Student: How does an antibody grip a largely helical surface where small nonpolar side chains lie among both acidic and basic ones? The target is a (2Fe-2S) ferredoxin domain-containing protein from Iamia.

Target sequence: MTDPDAPRPVRLPWRDAVVLVCRECDGRGGLSPKKVRKALKGRVGATLPRRSVRVLAASCLDACPKQGVTVATAGASERAVVVRTRAQCDGVVDALAADLPTAS

Starting antibody Fv: VH: QVQLVQSGAEVKKPGASVKVSCRASGYSIDEFTLHWVRQAPGQGLEWMGWSFSLLNYANYTQKFQGRVTLTTDTSINTAYMELSRLRPDDTAVYYCARRPEGYYSGPALDPWGQGTLVTVSS VL: QSVLTQPPSASGSPGQSVTISCTGTSNDVGSGKYVSWYQHHPGKAPKLMIYEVSKRPSGVPDRFSGSKSGNTASLTVSGLQAEDEADYYCNSLLGGARVVFGGGTKLTVL

Predicted starting complex, target first:
């Protein structure tokens, strides 16, 4: 008899990776954290399969730089980098795309 | 203006290596991905791979795995492509090209370097 | 492993129009995918003529136009001029990260 209150697994909203954007970085010298998240989402939507990668805001990643916004990837690729521009966001997604499993 | 200026033509013997430089001006090389494309005589454009210095990342087609090394020196805003164990069929014009900023520009490459002729002959 | 297919040659007389095709699959040219076109004169670097299927960079005349239907992108050169004689390449992204080029089309202006 299954306990109806027992925890059960849920399906992740992404298949391959997540991109975490520090919401608390200042973004000096470049895009704000909100604009970084928008740029990453835009590139993901334009280049990667639906549901493969999710872009999320995260609380402080304990690595806020004087300039730029910290971005981390987890899952199929694990990296951390500071970005300032849309082109850098595009490059992060492109590197992630190159690391993804091809069976998707 | 954004420009890519490449090193001059090279003549090499089979088995040697060549290192082509690509100096960026008008932007920092860690801002954009940089792509390498070659064209052998009488042939079409062949994409070799790309690098992104911000991530210290490079990726190559299967054909070039093990023979190509893409590096950068950000202090002089210059990228390098080194191709080893040269064969006569590596004779080609080698280009660097930037992938520009864009929402949906996808595969667009702009600008291109002027090209570097590498001739491999006995 | 998509290879973009272009006709090896095309021709037209001055003032006429020519359309060059670039055929791939849903993974590189199809819906939601982007294609660029390059003009390549011998001895020069390739020049970006069209990006995002149909957009022109600054300095490219509007007689160059791009379109897409299904898995085929098209470059149309209208009002042909002698200087349009060149090789033309399409490219796309496969899997979001790999650049693939078409085989190229030699355009001759008769």
């Amino acid at each position: 008899m299954t306990d109806p209150d027992a925890p059960r697994p849920v399906r992740l909203p992404w298949r391959d990776a997540v991109v975490l954007v520090c919401r608390e970085c200042d973004g000096r010298g470049g895009l704000s954290p909100k604009k970084v998240r928008k740029a990453l989402k835009g590139r993901v939507g334009a280049t990667l399969p639906r549901r493969s990668v999710r872009v999320l805001a995260a609380s402080c990643l304990d690595a806020c730089p004087k300039q730029g916004v910290t971005v981390a990837t987890a899952g199929a690729s694990e990296r951390a980098v500071v970005v300032r521009t849309r082109a850098q966001c595009d490059g992060v997604v492109d590197a992630l795309a190159a690391d993804l499993p091809t069976a998707s | 203006q954004v420009q890519l200026v490449q090193s001059g033509a090279e003549v090499k013997k089979p088995g040697a290596s060549v290192k082509v430089s690509c100096r960026a001006s008008g932007y920092s090389i860690d801002e954009f991905t940089l792509h390498w494309v070659r064209q052998a005589p009488g042939q079409g454009l062949e994409w070799m791979g790309w690098s992104f210095s911000l991530l210290n990342y490079a990726n190559y087609t299967q054909k070039f795995q093990g023979r190509v090394t893409l590096t950068t020196d950000t202090s002089i805003n210059t990228a390098y492509m080194e191709l080893s164990r040269l064969r006569p069929d590596d004779t080609a014009v080698y280009y660097c090209a930037r992938r520009p900023e864009g929402y949906y520009s996808g595969p667009a490459l702009d600008p291109w370097g002027q090209g570097t002729l590498v001739t491999v002959s006995s | 492993q998509s290879v973009l297919t272009q006709p090896p040659s095309a021709s037209g007389s001055p003032g006429q129009s020519v359309t060059i095709s670039c055929t791939g699959t849903s993974n590189d040219v199809g819906s939601g995918k982007y294609v660029s076109w390059y003009q390549h004169h011998p001895g020069k670097a390739p020049k970006l003529m069209i990006y995002e299927v149909s957009k022109r960079p600054s300095g490219v005349p509007d007689r160059f136009s791009g379109s897409k239907s299904g898995n085929t992108a098209s470059l149309t050169v209208s009002g042909l001029q002698a200087e349009d004689e060149a090789d033309y390449y399409c490219n796309s992204l496969l899997g979001g990260a790999r650049v693939v080029f078409g085989g190229g089309t030699k355009l001759t202006v008769l």

Tutor: It has to cover the nonpolar patches while accommodating the charges around them. The structures and binding effects we discuss may be plausible, but all are computed, not measured. Numbering runs sequentially along each chain. Antibody residues are marked heavy or light, and the rest belong to the target.

Student: The first trial makes heavy F32Y and heavy Y57F. Heavy F32 rests on A87, while heavy Y57 lies against R79, A95 and A98 and hydrogen-bonds to D99.

Tutor: Affinity is expected to stay about the same, so the starting design remains the incumbent, our best so far. Both rings keep their packing, though the bond to D99 goes and heavy L55 leaves R79. The ring at heavy 57 may matter more than its hydroxyl.

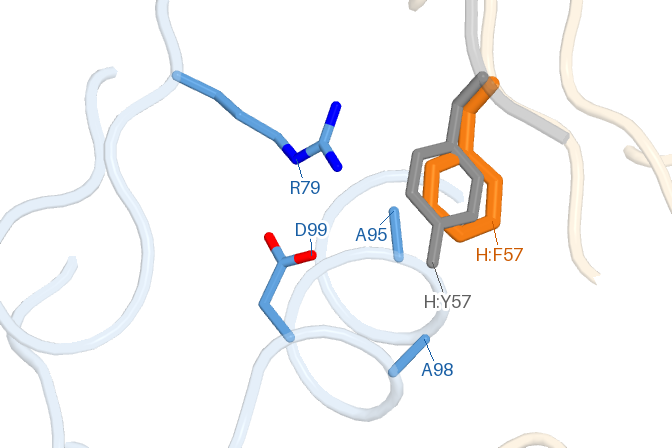
Heavy Y57F beside R79, A95, A98 and D99, with the old side chain gray, the new one orange and target residues blue. Each close-up shows one of several predicted models, with close polar atoms joined by dashes; the text follows the consensus of the predictions, so the two can differ.

Student: What about heavy R99G with light G96S? The arginine forms a salt bridge with D94, close to the like-charged R43, and the glycine grazes T47 and A97.

Tutor: That pair is expected to reduce affinity sharply. No reliable binding pose emerges. Losing the salt bridge is a plausible cause, but the serine may contribute.

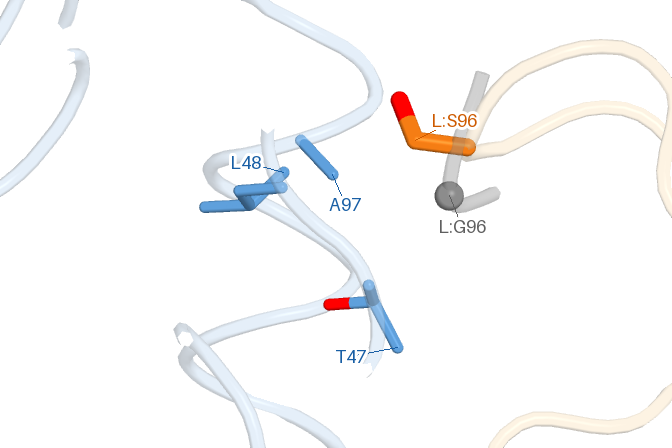
Light G96S near T47, L48 and A97.

Student: Next come heavy Y57L and heavy G102T. The tyrosine covers R79, A95 and A98, and the glycine just brushes D90.

Tutor: A large reduction in affinity is expected, and the antibody cannot be placed with confidence. Leucine may be a poor substitute for a flat ring, or threonine may strain CDR-H3.

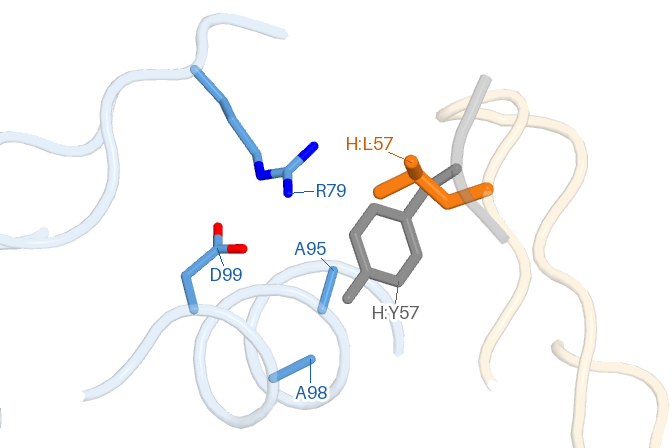
Heavy Y57L with R79, A95, A98 and D99.

Student: Suppose we combine heavy W50Q and heavy R99E. The tryptophan lies on D94 and A95, and the arginine sits between D94 and R43.

Tutor: These are expected to reduce affinity greatly, leaving the pose uncertain. Glutamate could suit R43 but would presumably repel D94, while glutamine gives up a broad aromatic surface.

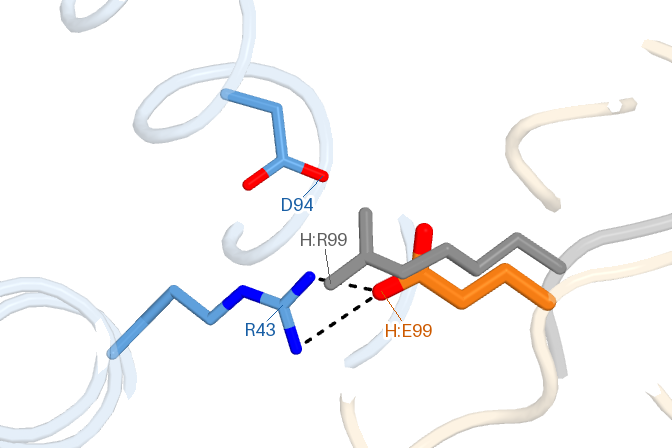
Heavy R99E with R43 and D94.

Student: And heavy L55I with heavy R99Q? The leucine touches R79, V81 and V92, and the arginine has its bridge to D94.

Tutor: Here too the substitutions are expected to reduce affinity, though less drastically. Isoleucine keeps R79 and V81 but misses V92, and glutamine only skims R43 and D94. Relief from the like charge apparently fails to repay the lost packing and salt bridge.

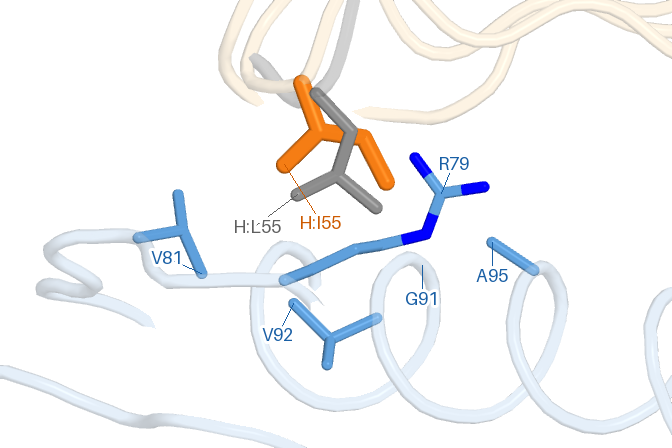
Heavy L55I among R79, V81, G91, V92 and A95.

Student: Another trial pairs heavy L54R with heavy Y103V. The leucine sits against V81 and Q88, the tyrosine against R86.

Tutor: Expect a steep reduction in affinity. Without a trustworthy pose, I can only infer that a charge is unwelcome beside V81, or that valine is too short to reach R86.

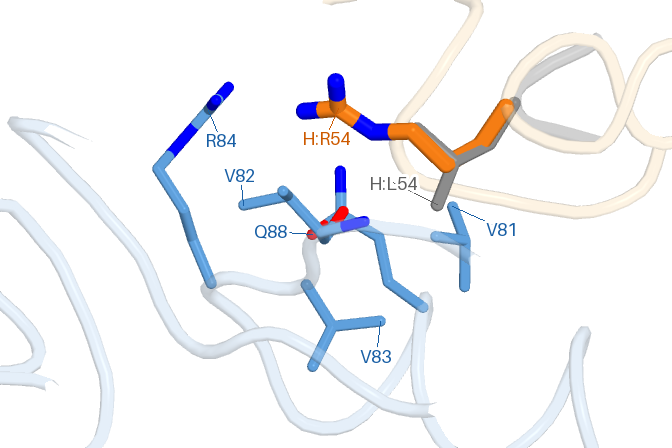
Heavy L54R near V81, V82, V83, R84 and Q88.

Student: What of heavy L55W and heavy R99Y? They replace the leucine on R79, V81 and V92, and the arginine paired with D94.

Tutor: Affinity is expected to be greatly reduced, and no convincing complex forms in the model. Tryptophan may overfill the leucine's space, and tyrosine cannot supply a positive charge.

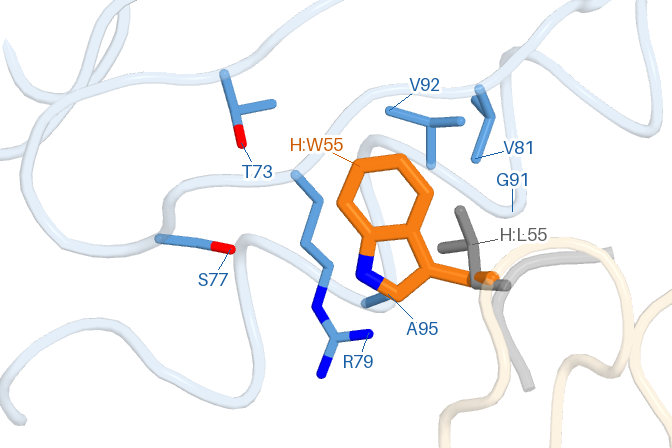
Heavy L55W with nearby R79, V81, G91, V92 and A95.

Student: Now take heavy D30T and heavy Y104N. The aspartate makes a backbone hydrogen bond to Q88, and the tyrosine has no consistent contact.

Tutor: This is expected to leave affinity essentially unchanged, so the incumbent stands. Threonine keeps the bond, as a backbone interaction allows. The asparagine hydrogen-bonds to R86 and heavy S105 meets A46, but exposed polar groups already bond to water, which may explain the lack of gain.

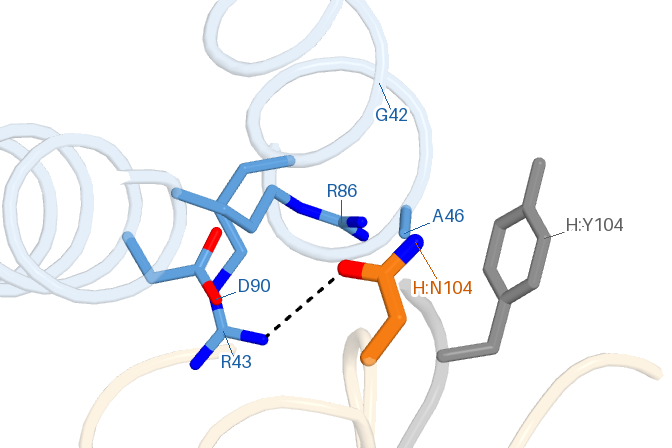
Heavy Y104N near R43, A46, R86 and D90.

Student: How do heavy G102V and light L93P fare? The glycine lightly touches D90, and the leucine lightly touches R43.

Tutor: They are expected to reduce affinity severely, with no dependable pose. Such faint contacts hardly explain that. Both substitutions restrict the backbone, so either might distort its loop.

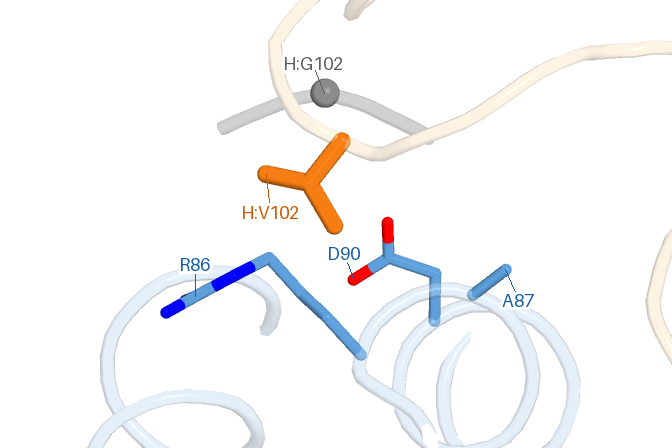
Heavy G102V beside R86, A87 and D90.

Student: Consider heavy D30N with heavy F52D. Heavy D30 bonds to Q88 through the backbone, and heavy F52 lies over Q88 and G91.

Tutor: The expected result is much reduced affinity, and the binding mode is unresolved. Since heavy 30 accepts threonine, I suspect the loss of the ring. Having no side chain, G91 offers a flat patch that suits phenylalanine and would make a charge costly to bury.

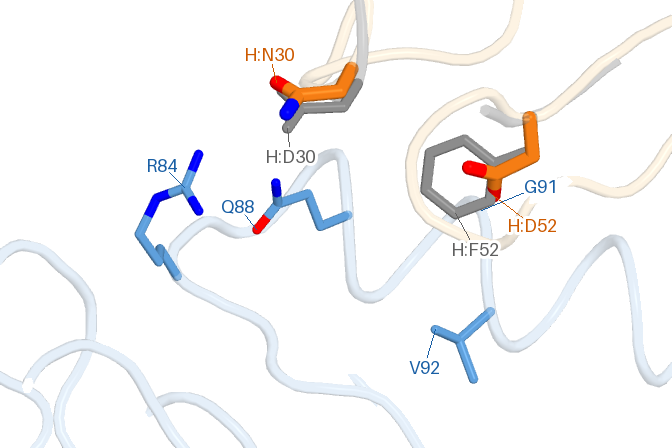
Heavy F52D and heavy D30N, laid onto the incumbent's pose, with R84, Q88, G91 and V92.

Student: What happens with light G32L and light G95A? These glycines make only glancing contact, with A46 and T47 respectively.

Tutor: The pair is expected to enhance affinity, and this design becomes the incumbent. Neither new side chain holds a steady contact, but light Y34 now packs against A46, light L93 against T47 and light A97 against D94. The benefit seems indirect, perhaps from loops settling into a better fit, and I cannot assign it to either substitution.

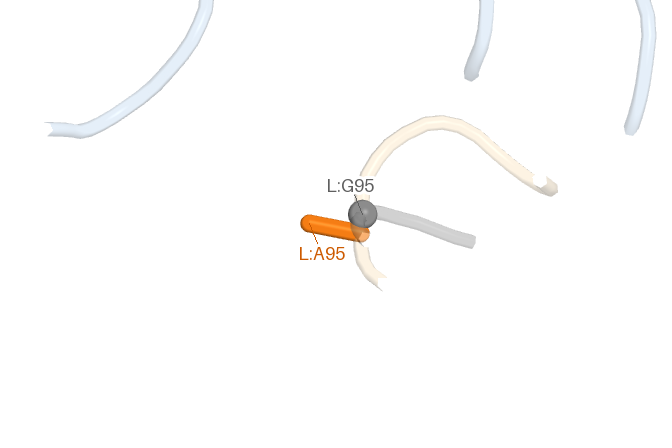
Light G95A, with no target residue close enough to be drawn.

Student: On that background, we have heavy L54E and light G96R. The leucine contacts V81 and Q88, and the glycine skirts D94, A97 and A98.

Tutor: Together they are expected to reduce affinity substantially. The arginine hydrogen-bonds to the backbone of A98 and L100 and leans on T102, and heavy F52 gains V92. However, the glutamate retains only V81, and heavy D30 loses its bond to Q88. A charge against that nonpolar valine probably outweighs the gains.

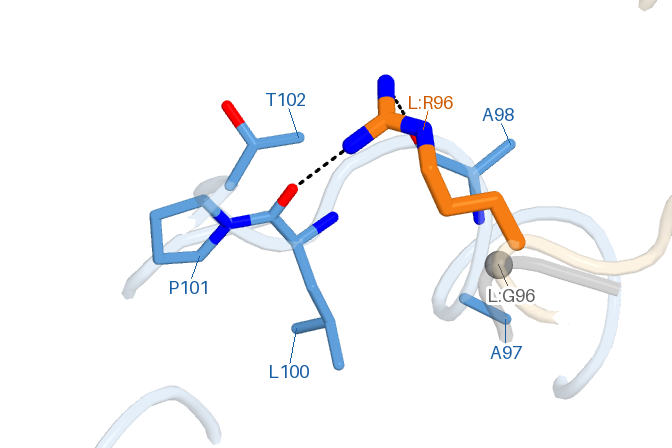
Light G96R near A97, A98, L100, P101 and T102.

Student: And heavy Y103E with light G96K? In this incumbent the tyrosine has no persistent contact, and the glycine still skirts D94, A97 and A98.

Tutor: Enhanced affinity is expected, and both substitutions join the incumbent. The glutamate lies along R86 and forms a salt bridge with it, although heavy E101 slips off A87. The lysine packs against A98 and hydrogen-bonds to the backbone of A98 and L100. Free carbonyls at the end of a helix suit a positive group, so either substitution, or both, could be helping.

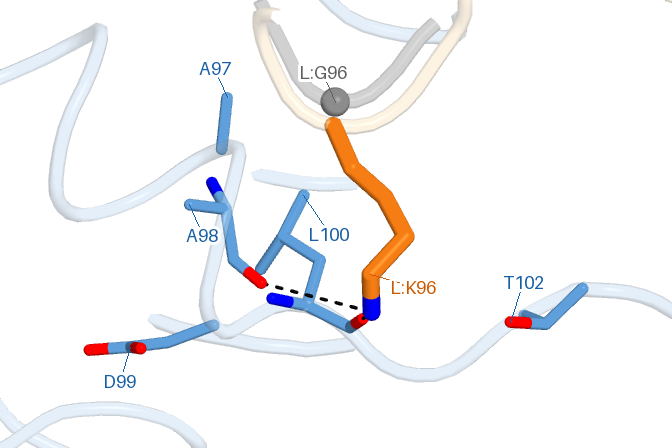
Light G96K with A97, A98, D99, L100 and T102.

Student: Then what about heavy Y57D and light K96R? The tyrosine spans R79, A95 and A98 and bonds to D99, while the lysine engages A98 and L100.

Tutor: This trial is expected to reduce affinity relative to the incumbent. Arginine keeps the lysine's contacts and heavy F52 gains V92, which points toward the aspartate as the cause. It forms a salt bridge with R79, but abandons the alanines and brings a negative charge close to D99.

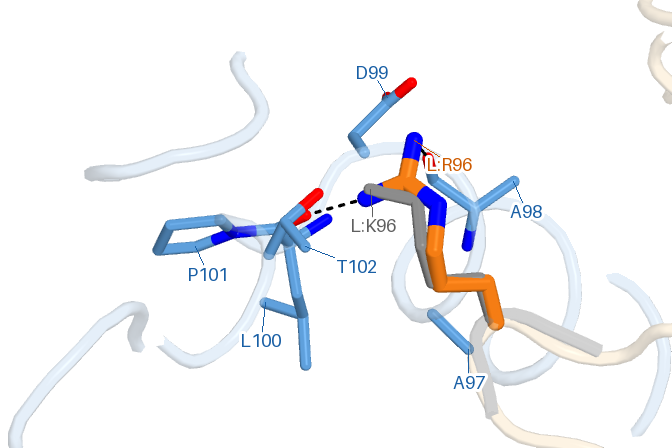
Light K96R near A97, A98, D99, L100, P101 and T102.

Student: How about heavy L55V with heavy Y57W? The leucine now rests on V81 and V92, and the tyrosine has the same partners as before.

Tutor: We should expect reduced affinity. Tryptophan still covers R79, A95 and A98 without bonding to D99. Valine misses V92, and heavy L54 comes away from V81. Because the trial with phenylalanine tolerates losing the D99 bond, looser packing on the target's valines is the likelier reason.

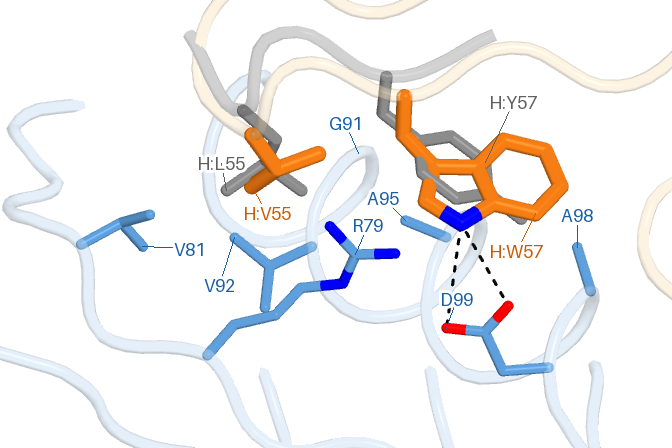
Heavy Y57W and heavy L55V with R79, V81, G91, V92, A95, A98 and D99.

Student: Which design is best overall?

Tutor: The one carrying light G32L, light G95A, light G96K and heavy Y103E. It is expected to bind better than the start, with moderate confidence in its modelled interface.

Its sequence is: VH: QVQLVQSGAEVKKPGASVKVSCRASGYSIDEFTLHWVRQAPGQGLEWMGWSFSLLNYANYTQKFQGRVTLTTDTSINTAYMELSRLRPDDTAVYYCARRPEGEYSGPALDPWGQGTLVTVSS VL: QSVLTQPPSASGSPGQSVTISCTGTSNDVGSLKYVSWYQHHPGKAPKLMIYEVSKRPSGVPDRFSGSKSGNTASLTVSGLQAEDEADYYCNSLLAKARVVFGGGTKLTVL

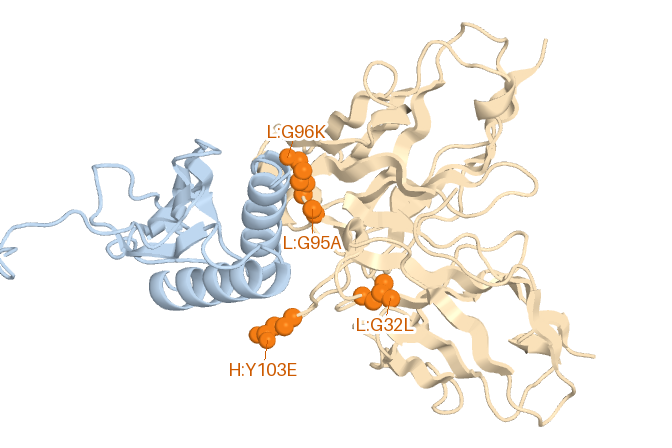
The whole final complex, with the target pale blue, the antibody pale orange and side chains that differ from the start as orange spheres.

Student: So what does this target want from a binder?

Tutor: The predictions favor a hydrophobic CDR-H2, with heavy W50 on D94 and A95, heavy F52 over Q88 and G91, and leucines at heavy 54 and 55 covering V81 and V92. Heavy 57 seems to want a tyrosine or phenylalanine ring across R79, A95 and A98.

Around that core, they favor matched charges. Heavy R99 pairs with an aspartate, D94 at the start and D90 in the final design, despite the nearby R43. Heavy E103 meets R86, and light K96 reaches the backbone of A98 and L100. Light L32 and A95 appear to help indirectly, as a pair.

The predictions argue against charges at heavy 52 or 54, reshaping heavy L55, replacing heavy R99 and putting branched side chains at heavy G102. Because every substitution comes paired with another, each of these preferences remains an inference.